Interviewer: A tyrosine on a helix of our target, a lyase from Alphaproteobacteria, has binder side chains clustered around it. The target sequence is: MSDRYEPTSDFLKLVRAEQAPLSGAEEAEENLRRLIALTADADRSNRDWAVLLLSQEEVDGPDIREALLRAASDEDEVVRAEAVLGLAGREPAIALPFVRQALAGQGVTPPMLEAAALCADPSLIEDLRVWAEPSDNPYIDKLAAEALRACEATTSPAG

The starting minibinder, 65 residues long, is: GLRLKRFGGYLTLRLPGGITLIFNRETREFTVWSVEPVTLEEVFEMLKMLYDDPDVREFVEEVMS

Predicted starting complex, target first:
Amino acid sequence: MSDRYEPTSDFLKLVRAEQAPLSGAEEAEENLRRLIALTADADRSNRDWAVLLLSQEEVDGPDIREALLRAASDEDEVVRAEAVLGLAGREPAIALPFVRQALAGQGVTPPMLEAAALCADPSLIEDLRVWAEPSDNPYIDKLAAEALRACEATTSPAG
Amino acid sequence: GLRLKRFGGYLTLRLPGGITLIFNRETREFTVWSVEPVTLEEVFEMLKMLYDDPDVREFVEEVMS
């Protein structure tokens, strides 16, 4: 149903519309605190939106990183994947165990492959080679191949 | 805003709910990747709700062009 993809929080609708600034303005600290609180909201749609919006922002700080880390263990797979991507852009070493676990499983999401590229860690190479093999979804294959190249570039000897 | 990306000949739009809309700009094939099953109606409703976002408009216009 359409409501599972629409937040029940009116505040999240304002953040999405860029009408609740998260930095630079007098109200930004309160807005950021409200957004962070919604990453732990009881409603899955609010958590999903809050983590997505928070992860995409340039703002960073200990509270943001802690919220993303908590959300990386969320019961909902969608929330987890977005949180891990947001962590990978900020603390790749902290994100790495979550990415490694996901790549070892049976299904991988586009955000998780993007996070793998950001982590760029050699420990991901073996699993990424499997995911980069041709499948019935060439977009996933290409994301995995890009992540593989990033990880190999980190460990490649000169030449 | 939403994550509109150009990657490897693809144009993609990441929507809430674990949905990625994937448009191959070379073949013009459209694919929906989703963590959970999603109906075409749900995708259209989300696109309508988000249509004031320039990235969403750009995606839809390119797909329909």

How do they meet?

Designer: The structures and outcomes here all come from computation, not measurement. That tyrosine is target Y139, which lies against binder F7, Y10, T12 and I22. The binder's strands also reach target W49 and P110, while its first helix covers target Y5. Each step is compared with the parent, the best design so far.

Interviewer: What do the substitutions P16Y, in the binder's second strand, and M46I, in its first helix, do together?

Designer: They are expected to hurt. Binder P16 rests on target W49 and L52. Tyrosine keeps those contacts, reaches target Y5 and hydrogen-bonds to target R16, while I46 only grazes the Y5 that methionine covers. The binder shifts, and its Y10 and T12 leave target Y139. Neither substitution can be blamed alone.

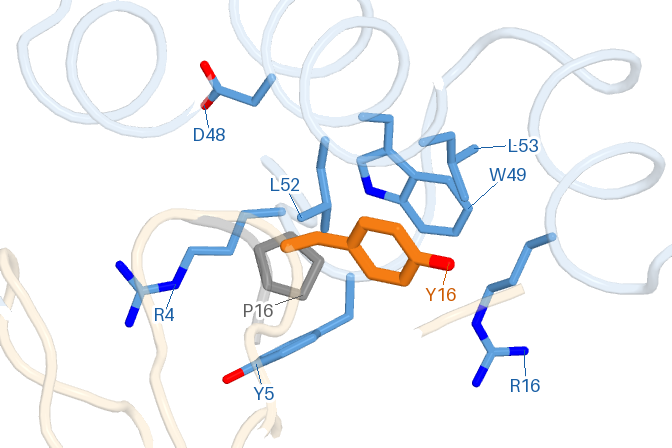
P16Y near target Y5, R16, W49 and L52, with the old side chain gray, the new one orange and target residues blue. In every panel, a dashed line is a polar contact in that particular model; the text counts only contacts that most of the models share.

Interviewer: And G1Y, at the binder's N-terminus?

Designer: The modelled interaction gets weaker. Glycine has no lasting partner, whereas tyrosine lies against target R16, E18 and L53 and makes a backbone hydrogen bond to Q56. These added contacts don't explain the decline.

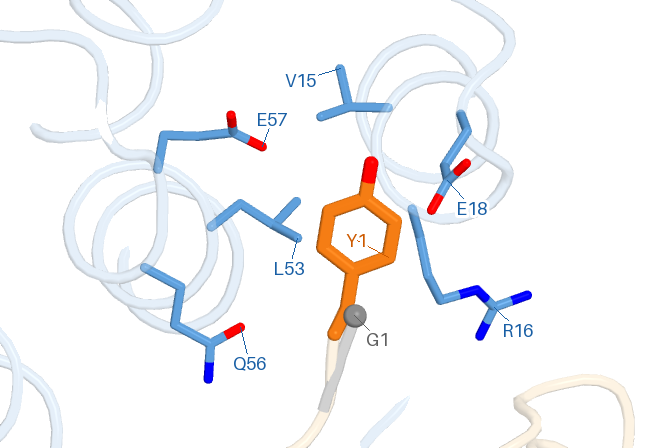
G1Y with target R16, E18, L53 and Q56.

Interviewer: What about K5A, in the first strand?

Designer: The prediction hardly moves. Alanine gives up the lysine's salt bridge to target E114, which suggests that bridge is dispensable, perhaps because binder R14 also pairs with E114.

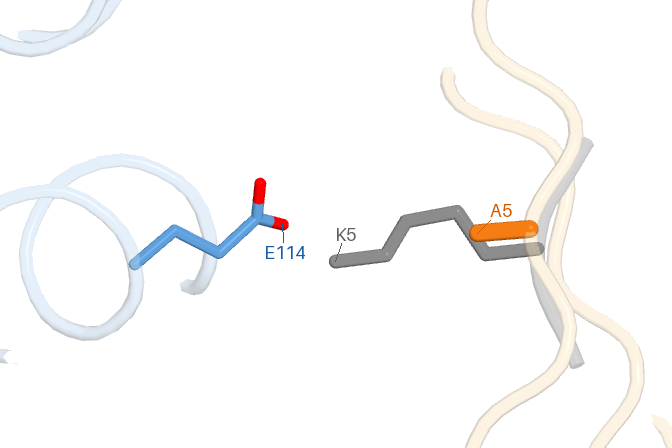
K5A beside target E114.

Interviewer: Y10F removes a hydroxyl in the second strand. Does that matter?

Designer: It is expected to make little difference. Either ring lies on target Y139 and K142, and phenylalanine also reaches L143. Binder residues 1 to 3 gain contacts, while T12 loses target Y139 and I19 loses target Y5. The hydroxyl seems unnecessary.

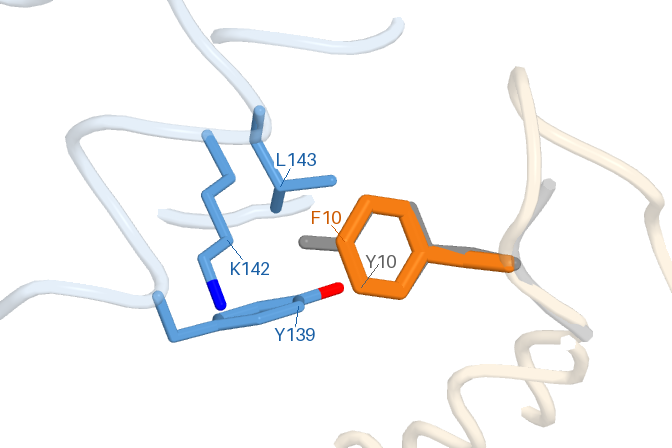
Y10F with target Y139, K142 and L143, the old binder laid onto the new pose.

Interviewer: How does E45Q, in the first helix, fare?

Designer: The modelled interaction stays level. Neither side chain holds a contact with the target, so the charge here probably matters little.

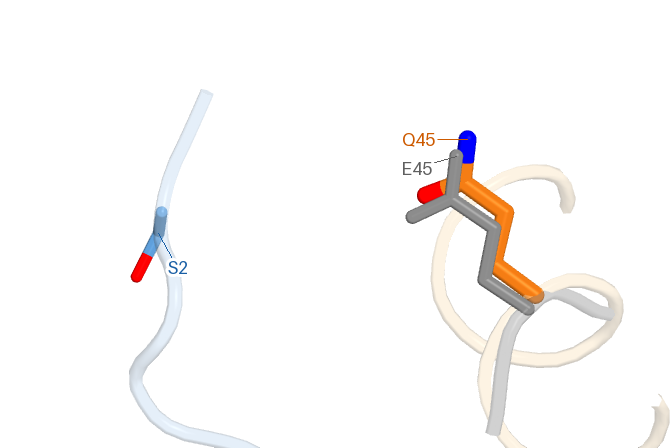
E45Q with target S2.

Interviewer: And V35N, in the loop after the fourth strand?

Designer: It is expected neither to help nor to hurt. Valine sits against target E77 and V78; asparagine stays on V78 and hydrogen-bonds to E77. A polar contact apparently can replace the nonpolar one.

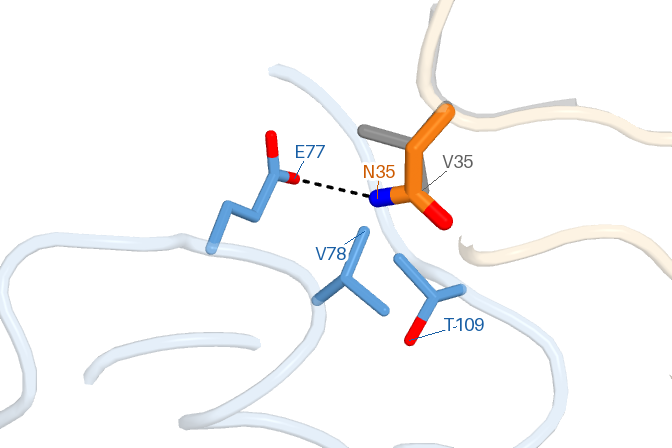
V35N beside target E77 and V78.

Interviewer: What happens with P16L?

Designer: This substitution is expected to hurt. Leucine meets target W49 and L52 as proline does, but binder R3 comes off target Q56, and binder P37 loses its backbone hydrogen bond to target R4. Proline's compact, rigid ring may help seat the binder.

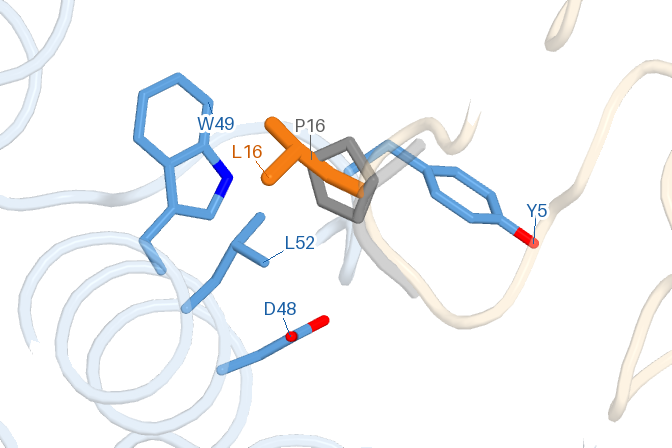
P16L beside target W49 and L52.

Interviewer: Suppose P16K comes with E42L, in the first helix?

Designer: The modelled interaction gets far weaker. In the parent, P16 lies on target W49 and L52, and E42 pairs with target R4 and touches Y5. The variant cannot be placed reliably, so its contacts are unknown. A charge on a hydrophobic patch and a lost salt bridge are both plausible costs, but this step cannot separate them.

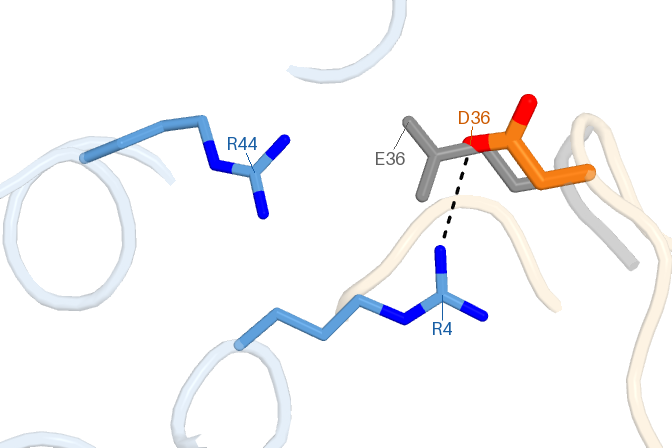
E36D with target R4 and R44.

Interviewer: What does W33F do in the fourth strand?

Designer: It is expected to help, and this design replaces the starting one as the parent. Both rings cover target T109, P110 and I140, and binder G1 gains a backbone hydrogen bond to target E18. The smaller ring may fit this largely nonpolar patch more comfortably, though the local partners are unchanged.

Interviewer: Before going further, what of E36D, the loop substitution made on the starting design between the P16L and P16K steps?

Designer: It leaves the modelled interaction about the same. Binder E36 forms salt bridges with target R4 and R44 but sits near the like charge of D76. The shorter aspartate keeps R4 and withdraws from the others, so lost attraction and relieved repulsion may cancel.

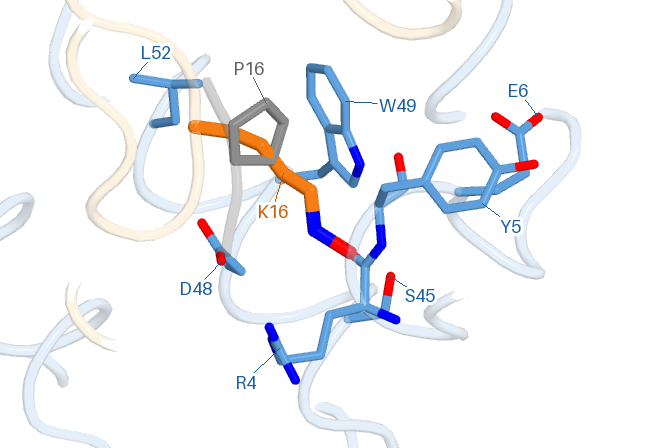
P16K with target D48, W49 and L52.



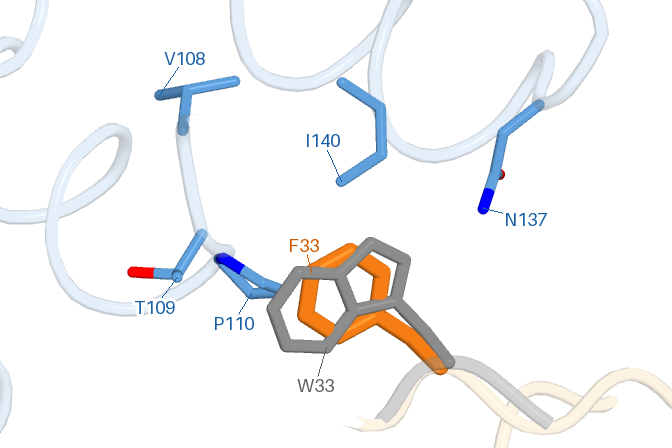
W33F beside target T109, P110 and I140.

Interviewer: On the parent carrying F33, what about G8K, in a loop, together with Y10F?

Designer: The predicted interaction is much the same, so neither is kept. Lysine lies against target K142, which glycine only brushes, while F10 stays on target Y139 and trades K142 for P138.

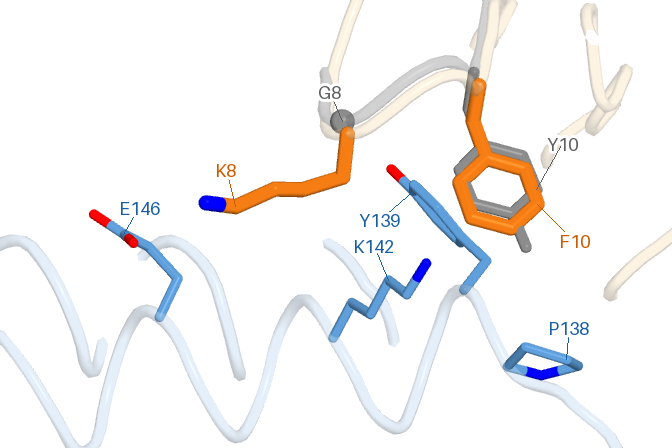
G8K and Y10F with target P138, Y139 and K142.

Interviewer: And F33Y?

Designer: That is expected to hurt. The ring still covers target T109, P110 and I140, and the hydroxyl hydrogen-bonds to the backbone of V108, but binder V35 loses target E77. The new bond may not repay the cost of taking a polar group out of water. Tryptophan also carries a polar group, which fits that reading.

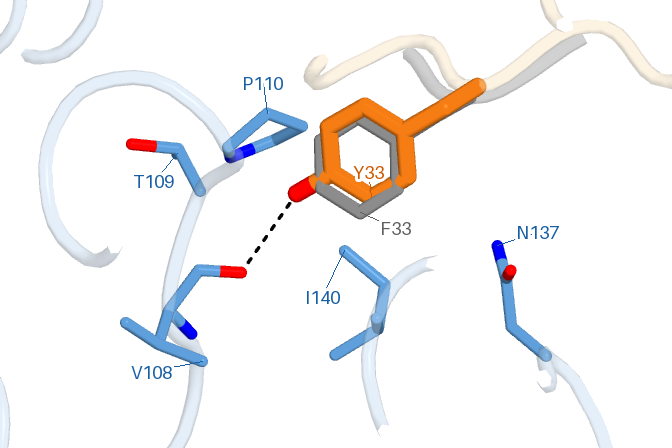
F33Y with target V108, T109, P110 and I140.

Interviewer: What comes of M46I with M49R, both in the first helix?

Designer: The modelled interaction gets stronger, and both pass into the parent. Isoleucine keeps methionine's contact with target Y5. Where M49 simply rests on target E6, arginine forms salt bridges with D3 and E6. Matching that acidic stretch is an appealing explanation, but neither substitution appears alone, so the credit belongs to the pair.

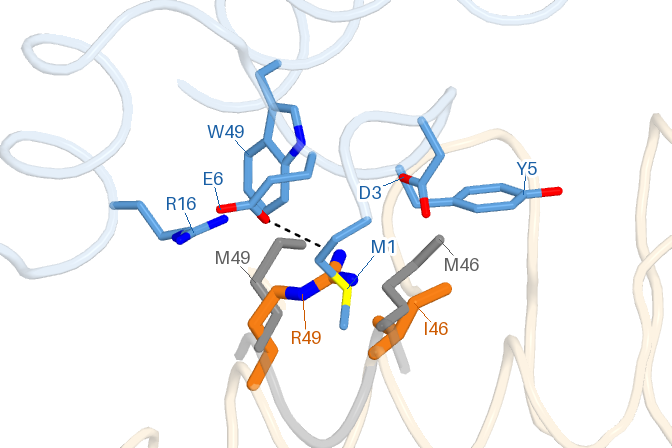
M46I and M49R with target D3, Y5 and E6.

Interviewer: E36K reverses a loop charge. What follows?

Designer: The reversal is expected to hurt. Lysine gains a salt bridge to target D76, but gives up those to R4 and R44 and puts a positive charge near R44. Since aspartate is tolerated, this spot seems to prefer an acid.

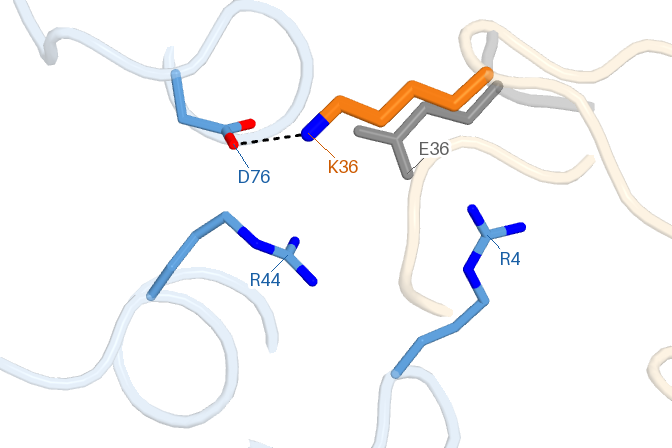
E36K with target R4, R44 and D76.

Interviewer: How about F33L with E42Y?

Designer: Together they make the modelled interaction weaker. Leucine retains target P110 and I140 but loses T109. Binder E42 only skims target Y5 in this parent, and tyrosine does little more, while binder I19, V38 and I46 all come away from Y5. Either substitution could be responsible.

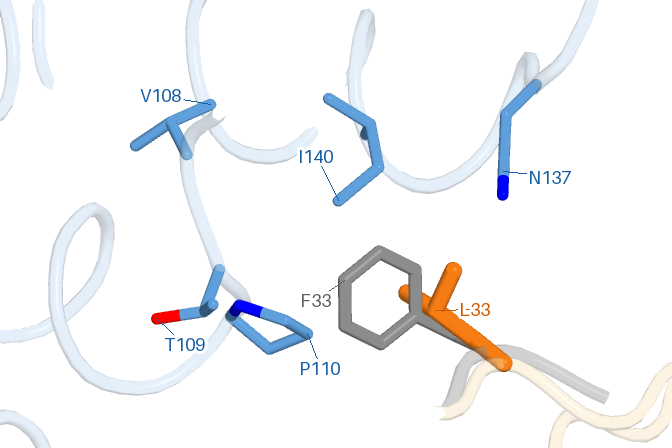
F33L with target T109, P110 and I140.

Interviewer: And D53G, in the loop after the first helix?

Designer: It is expected to help, and it is kept. Aspartate has no stable partner, and glycine merely grazes target R16 and A17. The gains lie elsewhere: binder G1 makes a backbone-to-backbone hydrogen bond with target V15, and binder L2 settles on target W49 and L52, although binder E36 loses target R44. Glycine's flexibility may allow that adjustment.

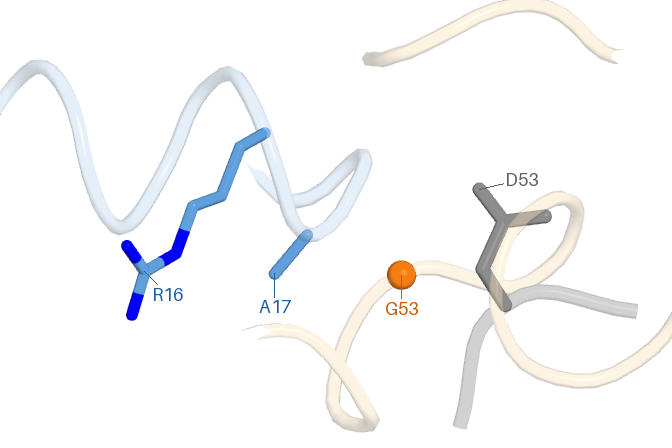
D53G beside target R16 and A17.

Interviewer: Which design comes out best overall?

Designer: The one carrying W33F, M46I, M49R and D53G. Its modelled interaction is far stronger than the starting design's, and its interface is predicted with confidence. Its sequence is: GLRLKRFGGYLTLRLPGGITLIFNRETREFTVFSVEPVTLEEVFEILKRLYDGPDVREFVEEVMS

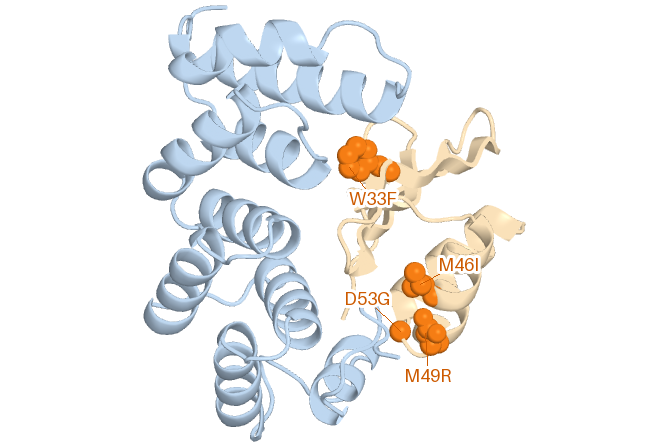
The final complex, with the target pale blue, the binder pale orange and side chains that differ from the start as orange spheres.

Interviewer: So what does this target want from a binder?

Designer: The predictions favor nonpolar contacts bordered by matched charges. On the binder, that means phenylalanine at 33 for target T109, P110 and I140, and proline at 16 for target W49 and L52. Aromatic rings at binder 7 and 10 cover target Y139, with tyrosine or phenylalanine serving at 10. Isoleucine at 46 together with arginine at 49 suits target Y5, D3 and E6. An acid at 36 faces target R4, binder R14 pairs with target E82 and E114, and glycine is preferred to aspartate at 53.

The predictions argue against larger side chains at binder 16, tyrosine at 1 or 33, and lysine at 36, even where these add contacts.